Mutants of an antibody Fv against a Piscirickettsiaceae putative thioesterase domain-containing protein

The target is a putative thioesterase domain-containing protein from Piscirickettsiaceae: MTDSTHTPKALKSLETLLHQDIPLTQSMGLQVMEATADSLRLRAPLQNNINHKSTAFGGSLYATAVLTGWGLIHLALTEHDLHGHIVIQESHTRFLKPVKADIETRCRFESEPQLATFLKTYHRKGRARIQLTTEIYNEAQELATVFEGQYVVHR

The starting Fv, with each chain numbered sequentially: VH: EVQLVQSGAEVKKPGSSVKVSCKASGGLFTVYIMSWVRQAPGQGLEWMGGILPVLDIANYAQKFQGRVTITADESTSTAYMELSSLRSEDTAVYYCARHKPQWPNLDSWGQGTLVTVSS VL: NFMLTQPHSVSESPGKTVTISCTRSSGSIGSNNVYWYQQRPGSAPTTVIYRVTQRPSGVPDRFSGSIDSSSNSASLTISGLKTEDEADYYCQSYDSSLRNIVFGGGTKLTVL

Folding the sequences together gives this model.
Amino acid sequence: MTDSTHTPKALKSLETLLHQDIPLTQSMGLQVMEATADSLRLRAPLQNNINHKSTAFGGSLYATAVLTGWGLIHLALTEHDLHGHIVIQESHTRFLKPVKADIETRCRFESEPQLATFLKTYHRKGRARIQLTTEIYNEAQELATVFEGQYVVHR
Amino acid sequence: EVQLVQSGAEVKKPGSSVKVSCKASGGLFTVYIMSWVRQAPGQGLEWMGGILPVLDIANYAQKFQGRVTITADESTSTAYMELSSLRSEDTAVYYCARHKPQWPNLDSWGQGTLVTVSS
Amino acid sequence: NFMLTQPHSVSESPGKTVTISCTRSSGSIGSNNVYWYQQRPGSAPTTVIYRVTQRPSGVPDRFSGSIDSSSNSASLTISGLKTEDEADYYCQSYDSSLRNIVFGGGTKLTVL
């Protein structure tokens, strides 16, 4: 399969980039688990991101979630030979249930039209916005954290 | 898994044009490059050019510059290759093939379209 | 503007090992990834090696790819040859400055 799923080598390259550009992610133990043309999954080990109550630190839940959307946008830009600065403009996080295991996030573009519109707008205008949702499920596979972020990419 | 289905074989006279279609289904179209590769009888593979539909960017091999036009219709997930001023040496099987922009592994190919140019 | 040169044909007996070379005319072979395709008569090509050494799902591990910087070439190696391996093989690379796909001339593999 050489379809939409990235190889282990490509995943490691993105992981290295995150660690280099955002040094905090190395202390968090952030790992890139799976990447496709329209989705990204990250993991952060609980042991590096634990609070004194043996659950995932809320700050680490947020940081892992925002970076999942950032990474997904970065992959889409790089894949299409576009370059820009990705920043979070607004975000909203709901902490629904505790996470008592490794933090595992998933983020996906809502549809191919959403991704296509974002890429077209950025290419034409040098600035574009996109809203992405990142979800974290707990050890019981229940939705534990929902992150909604409005990202801006500019020159 | 994406499937690429091409239009049927054509017989053309020298000096005319041919337009071959390639319809994608079951997979992503707009954010991938659709390339066109031809193969004359008994010969090797020859890249002609490709299009990235999302950005409407087409790129052509220098040999075909001026004679080939590659377009895409996002609403039907179909790419087109038009070759003008046909000569007998343009007789070939024409393939479409999909790849990512920065990862040019041609991971899905159409079945090929035989174009015969004869008087 | 570089070319990829392959031998026109190679032959070898079942069970043996064959290596097909792909030599880049200018610039470094390591500057861009190399891909390998197998084509049987009457069929479209299929990928057997991508990104120099990687095998797509379903391609046997007897297919392997490599590069050699000193000879400025990539190689496809097929061990344990089987009669079904008889096909044409193409290497392919990418000219990032021109955004062009470049194919080698192709190699006919005969399994005797």

All structures and binding outcomes described here are computed predictions, not measurements.

Heavy V54L is predicted to weaken affinity greatly relative to the starting Fv, which remains the working design. In CDR-H2, heavy V54 rests against A116, L119 and K120 on a target helix, whereas the mutant cannot be placed reliably on the target. Leucine is also hydrophobic, so its extra length or different branching is the likely problem.

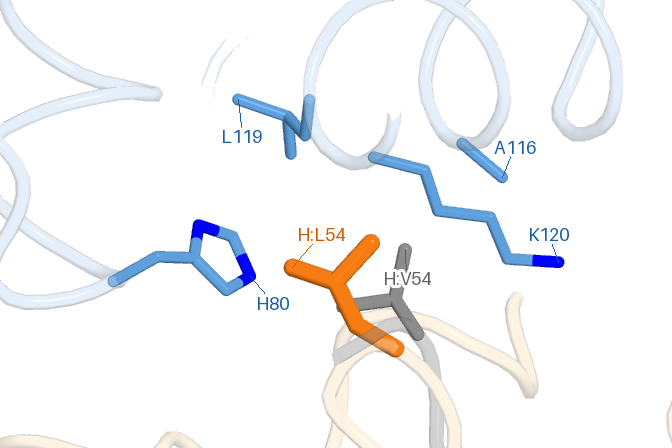
Heavy V54L, with the old side chain in gray, the new one in orange and target H80, A116, L119 and K120 in blue. The close-ups each come from a single predicted structure, whose polar contacts are dashed; only those that persist from model to model count as bonds in the text.

Introduced into the working design, heavy V31N/D107T is a large setback for predicted binding. Heavy V31 in CDR-H1 contacts target L115 and makes a backbone hydrogen bond to target H80, while heavy D107 in CDR-H3 touches target T2. The mutant has no dependable binding mode. Polar asparagine may suit the leucine contact poorly, but the two mutations are not separated.

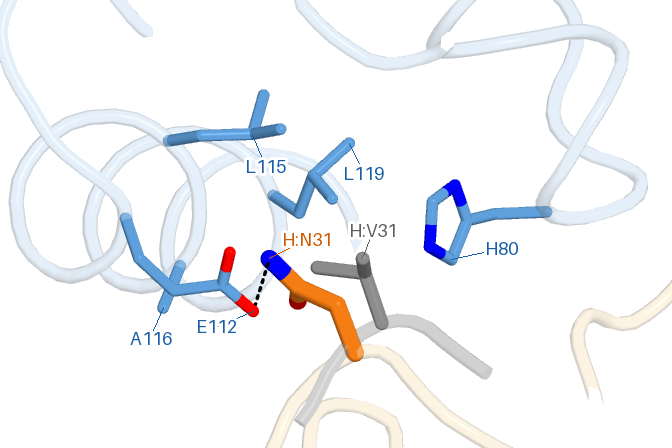
Heavy V31N with target H80, E112, L115, A116 and L119.

The binder carrying heavy Q102I falls far short of the working design in modelled binding. The CDR-H3 glutamine lies against target E79, and with isoleucine the arrangement of the complex becomes uncertain. A branched, nonpolar side chain is probably a poor partner for this acidic spot.

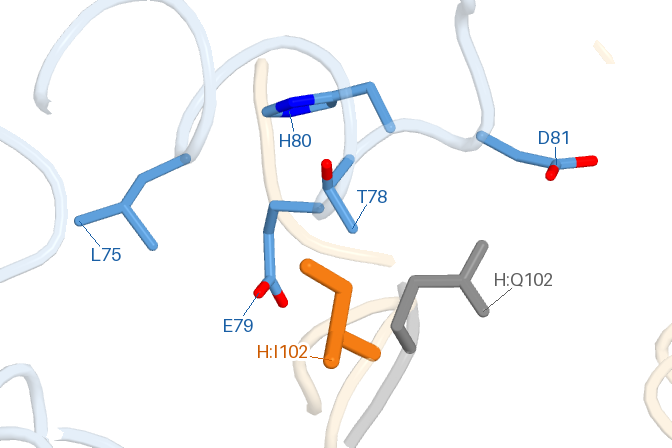
Heavy Q102I, overlaid on the working design's pose, with target L75, T78, E79, H80 and D81.

Heavy Q102R is computed to destabilize binding. Arginine keeps the contact with target E79, meets target T78 and hydrogen-bonds to its backbone, and forms a salt bridge with target D81. Elsewhere, heavy V54 loses contact with target K120. That loss may offset the gains, though the contacts do not clearly explain the result.

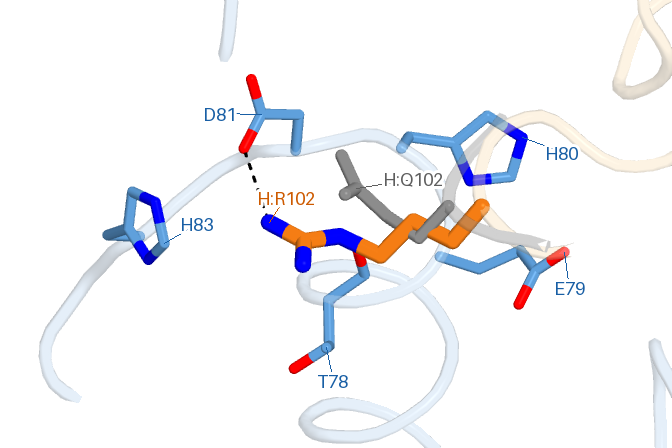
Heavy Q102R with target T78, E79, H80, D81 and H83.

There is reason to expect that heavy K100S/D107P makes binding stronger. In CDR-H3, serine hydrogen-bonds to target E79, which lysine only leaned against, and proline contacts target D3 where aspartate met target T2. Either the new bond or the removal of negative charge near target D3 could help. Both mutations enter the working design.

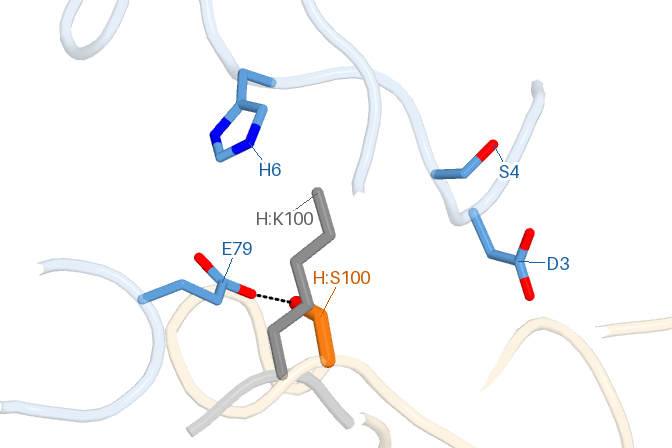
Heavy K100S with target D3, S4, H6 and E79.

Introduce heavy V54P/R98K and the result is a steep decline in predicted binding. The mutations affect both the valine's seat on the target helix and a salt bridge from heavy R98 to target D3, and no reliable complex emerges. Proline may distort CDR-H2 and lysine may bridge less well, but their shares are unknown.

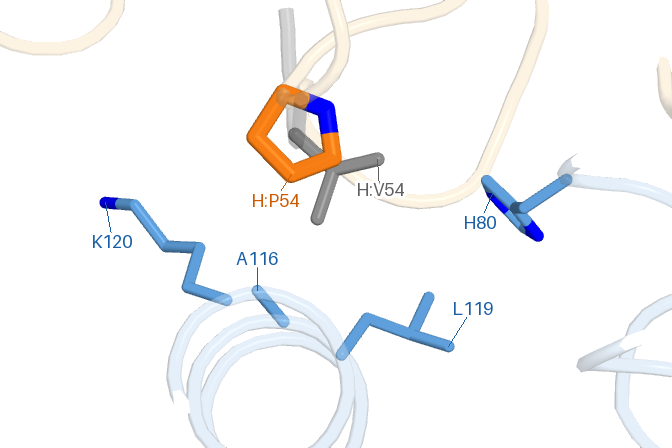
Heavy V54P with target H80, A116, L119 and K120.

Heavy V54Q/light S57K is predicted to weaken affinity sharply. Light S57 in CDR-L2 has no consistent target contact, and the mutant's placement is too uncertain to interpret. Suspicion falls on the long, polar glutamine facing target A116 and L119, although an effect of the light-chain mutation cannot be excluded.

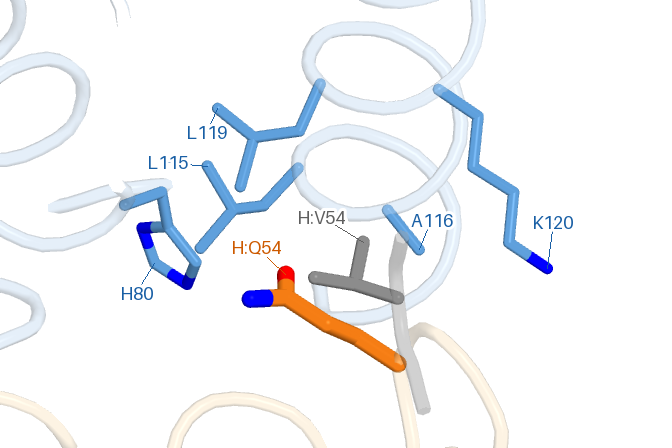
Heavy V54Q with target H80, L115, A116, L119 and K120.

In the working design, heavy P101A is a setback for computed binding. Proline sits against target E79, which alanine only grazes. Neighboring heavy Q102 gains contact with target T78 but loses its hydrogen bond to the backbone of target E79, suggesting that the proline ring also holds CDR-H3 in a useful shape.

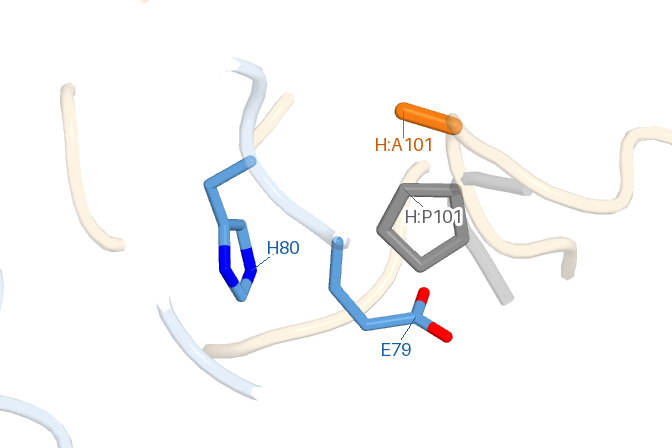
Heavy P101A with target E79 and H80.

The mutant carrying heavy V54D greatly underperforms the working design in predicted binding. Valine's contacts with target A116, L119 and K120 give way to a poorly defined complex. Burying a carboxylate on this patch would presumably be costly, even beside a lysine.

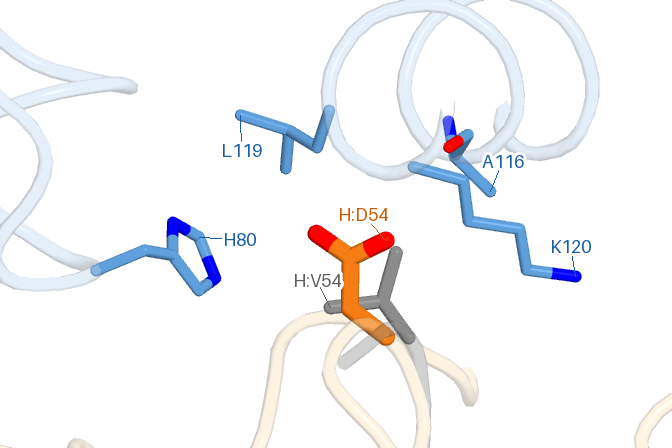
Heavy V54D, overlaid on the working design's pose, with target H80, A116, L119 and K120.

For heavy V54G, the computed verdict is a strong destabilization of binding. Glycine removes the side chain that meets the target helix, and again no trustworthy pose results. Since smaller, larger and charged replacements all fare badly, the site appears to need both valine's shape and its nonpolar character.

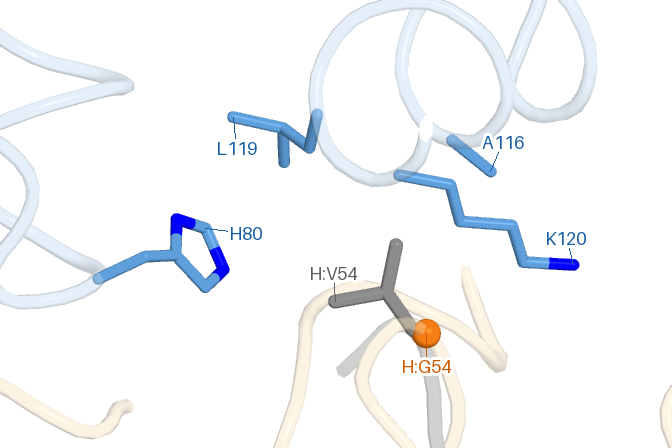
Heavy V54G, overlaid on the working design's pose, with target H80, A116, L119 and K120.

Heavy L28W can be expected to make binding much stronger. Leucine at this CDR-H1 position reaches only target E112, whereas tryptophan spans target D38, S111 and E112. In addition, heavy V31 picks up target A116, heavy L55 picks up target L82, and heavy W103 hydrogen-bonds to target E79, although heavy Y32 loosens from target A37. The broad indole ring probably covers surface that leucine leaves open. The mutation is carried forward.

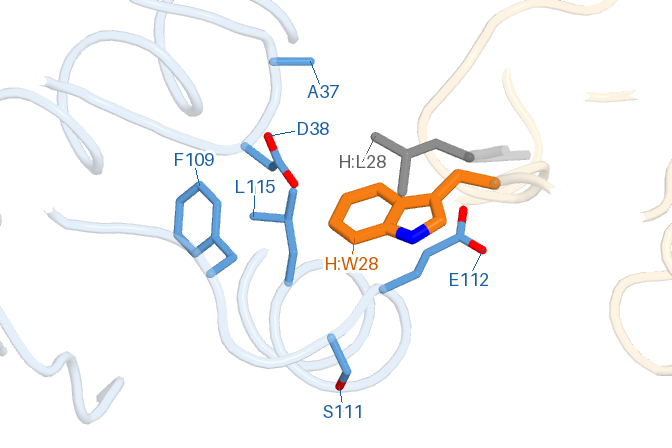
Heavy L28W with target A37, D38, F109, S111, E112 and L115.

Introducing heavy F29I/N105R brings a decline in modelled binding. Heavy position 29 keeps its backbone hydrogen bond to target E112. Heavy N105 scarcely reaches target D3, while arginine contacts target D3 and S4 and forms a salt bridge with target E79. However, light R99 loses its packing and salt bridge with target D81, and heavy L55 leaves target L82. These losses may outweigh the gains, and either mutation could be responsible.

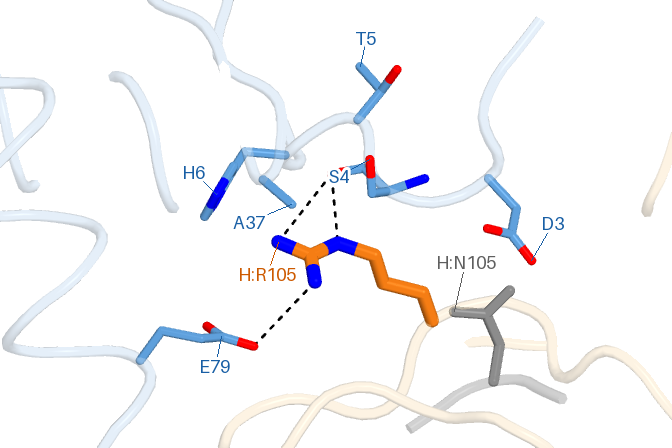
Heavy N105R with target D3, S4, T5, H6, A37 and E79.

Heavy Y32H/L52Q lowers predicted affinity. Tyrosine brushes target S4 and A37, but histidine finds no lasting partner, and glutamine lies against target H80 as leucine did. New contacts from heavy P101 to target H80 and from light Y50 to target D3 apparently do not compensate. The cost may come from the smaller ring, the more polar cover for target H80, or both.

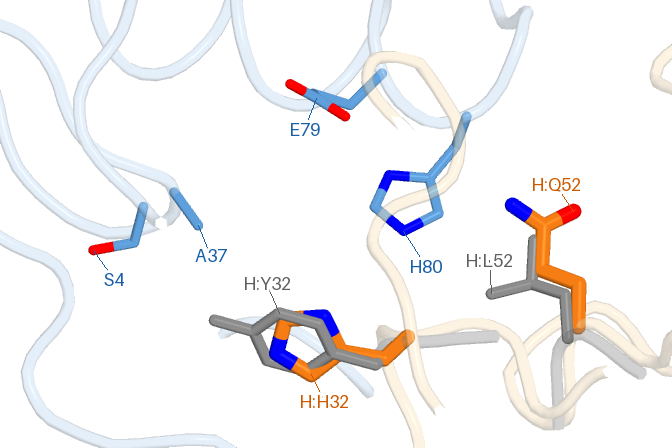
Heavy Y32H/L52Q with target S4, A37, E79 and H80.

Introduced into the working design, heavy P107D is roughly neutral for predicted binding. Proline contacts target M1 and D3, while the restored aspartate only skims D3. Packing is also lost between heavy L55 and target L82 and between light R99 and target D81. This reversion suggests that heavy K100S supplied most of the earlier paired gain, though the background now includes heavy W28. Proline is retained.

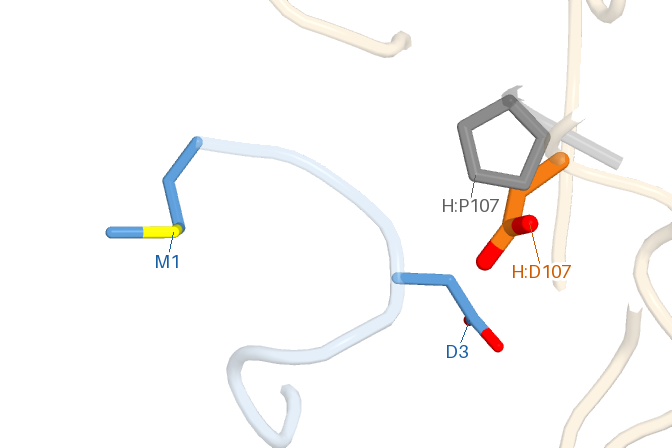
Heavy P107D with target M1 and D3.

The binder carrying light P56W about matches the working design in computed binding. This CDR-L2 position exchanges contact with target M1 for target T2, and heavy W103 loses its hydrogen bond to target E79. Extra bulk at the target's possibly flexible N-terminus seems to offer little, and the mutation is not kept.

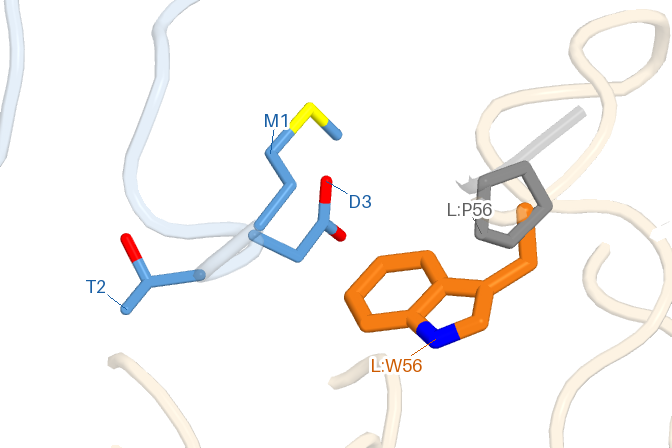
Light P56W with target M1, T2 and D3.

Heavy P107Y is modelled as essentially neutral for binding. Tyrosine meets target T2 in place of M1 and D3, and heavy Q102 gives up a hydrogen bond to the backbone of target T78. With proline, aspartate and tyrosine performing similarly, the position appears tolerant. The working design is unchanged.

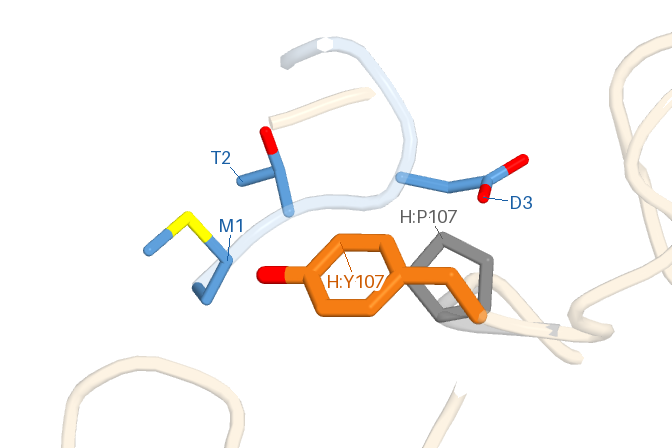
Heavy P107Y with target M1, T2 and D3.

There is reason to expect that heavy S100R strengthens binding. Serine by now makes only marginal contact with target E79. Arginine forms a salt bridge with that glutamate, hydrogen-bonds to target H6 and the backbone of target D3 and S4, and lies against target S4, A37 and E79, although heavy W103 loses its hydrogen bond to target E79. Because the original lysine was also positive, the benefit probably reflects the guanidinium group's reach and multiple hydrogen-bond donors more than charge alone. The mutation is kept.

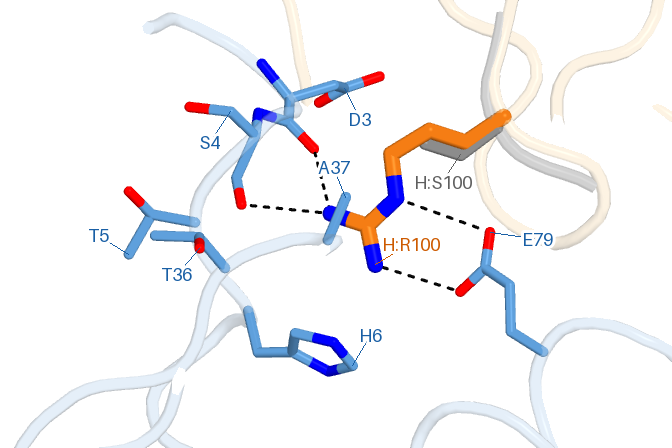
Heavy S100R with target D3, S4, T5, H6, T36, A37 and E79.

The best design overall differs from the start by heavy L28W/K100R/D107P. It is predicted to bind far better, with a confidently modelled interface. Its sequence is: VH: EVQLVQSGAEVKKPGSSVKVSCKASGGWFTVYIMSWVRQAPGQGLEWMGGILPVLDIANYAQKFQGRVTITADESTSTAYMELSSLRSEDTAVYYCARHRPQWPNLPSWGQGTLVTVSS VL: NFMLTQPHSVSESPGKTVTISCTRSSGSIGSNNVYWYQQRPGSAPTTVIYRVTQRPSGVPDRFSGSIDSSSNSASLTISGLKTEDEADYYCQSYDSSLRNIVFGGGTKLTVL

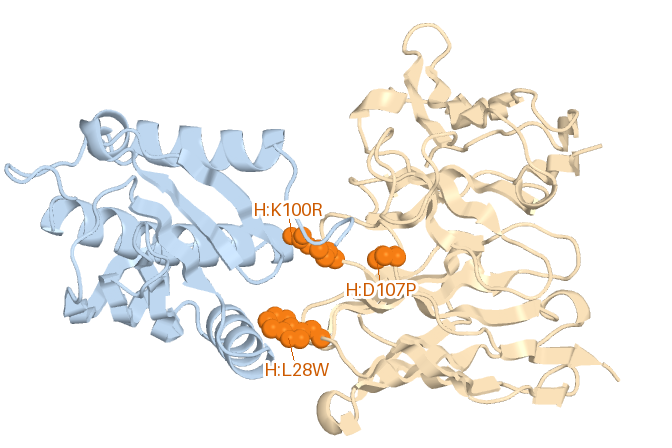
The final complex, with the target in pale blue, the binder in pale orange and side chains that differ from the start as orange spheres.

Against this target, the predictions favor an interface led by the heavy chain. They call for a large aromatic side chain at heavy 28 across target D38, S111 and E112, and a compact valine at heavy 54 against target A116, L119 and K120. Around target E79, they favor arginine at heavy 100, proline at heavy 101 and a hydrogen-bonding glutamine at heavy 102. Hydrophobic heavy V31 and L52 also seem worth keeping, though that evidence comes only from double mutants. Backbone hydrogen bonds from heavy 29 to 31 to target E112 support the modelled interface, as do salt bridges from heavy E74 to target K120 and from light R99 to target D81.

The predictions disfavor every tested replacement of heavy V54, alanine at heavy 101, and isoleucine or arginine at heavy 102. They show little to gain from the changes tried at heavy 107 and light 56, near the tip of the target's N-terminus, and they caution against adding a salt bridge at the expense of established contacts elsewhere.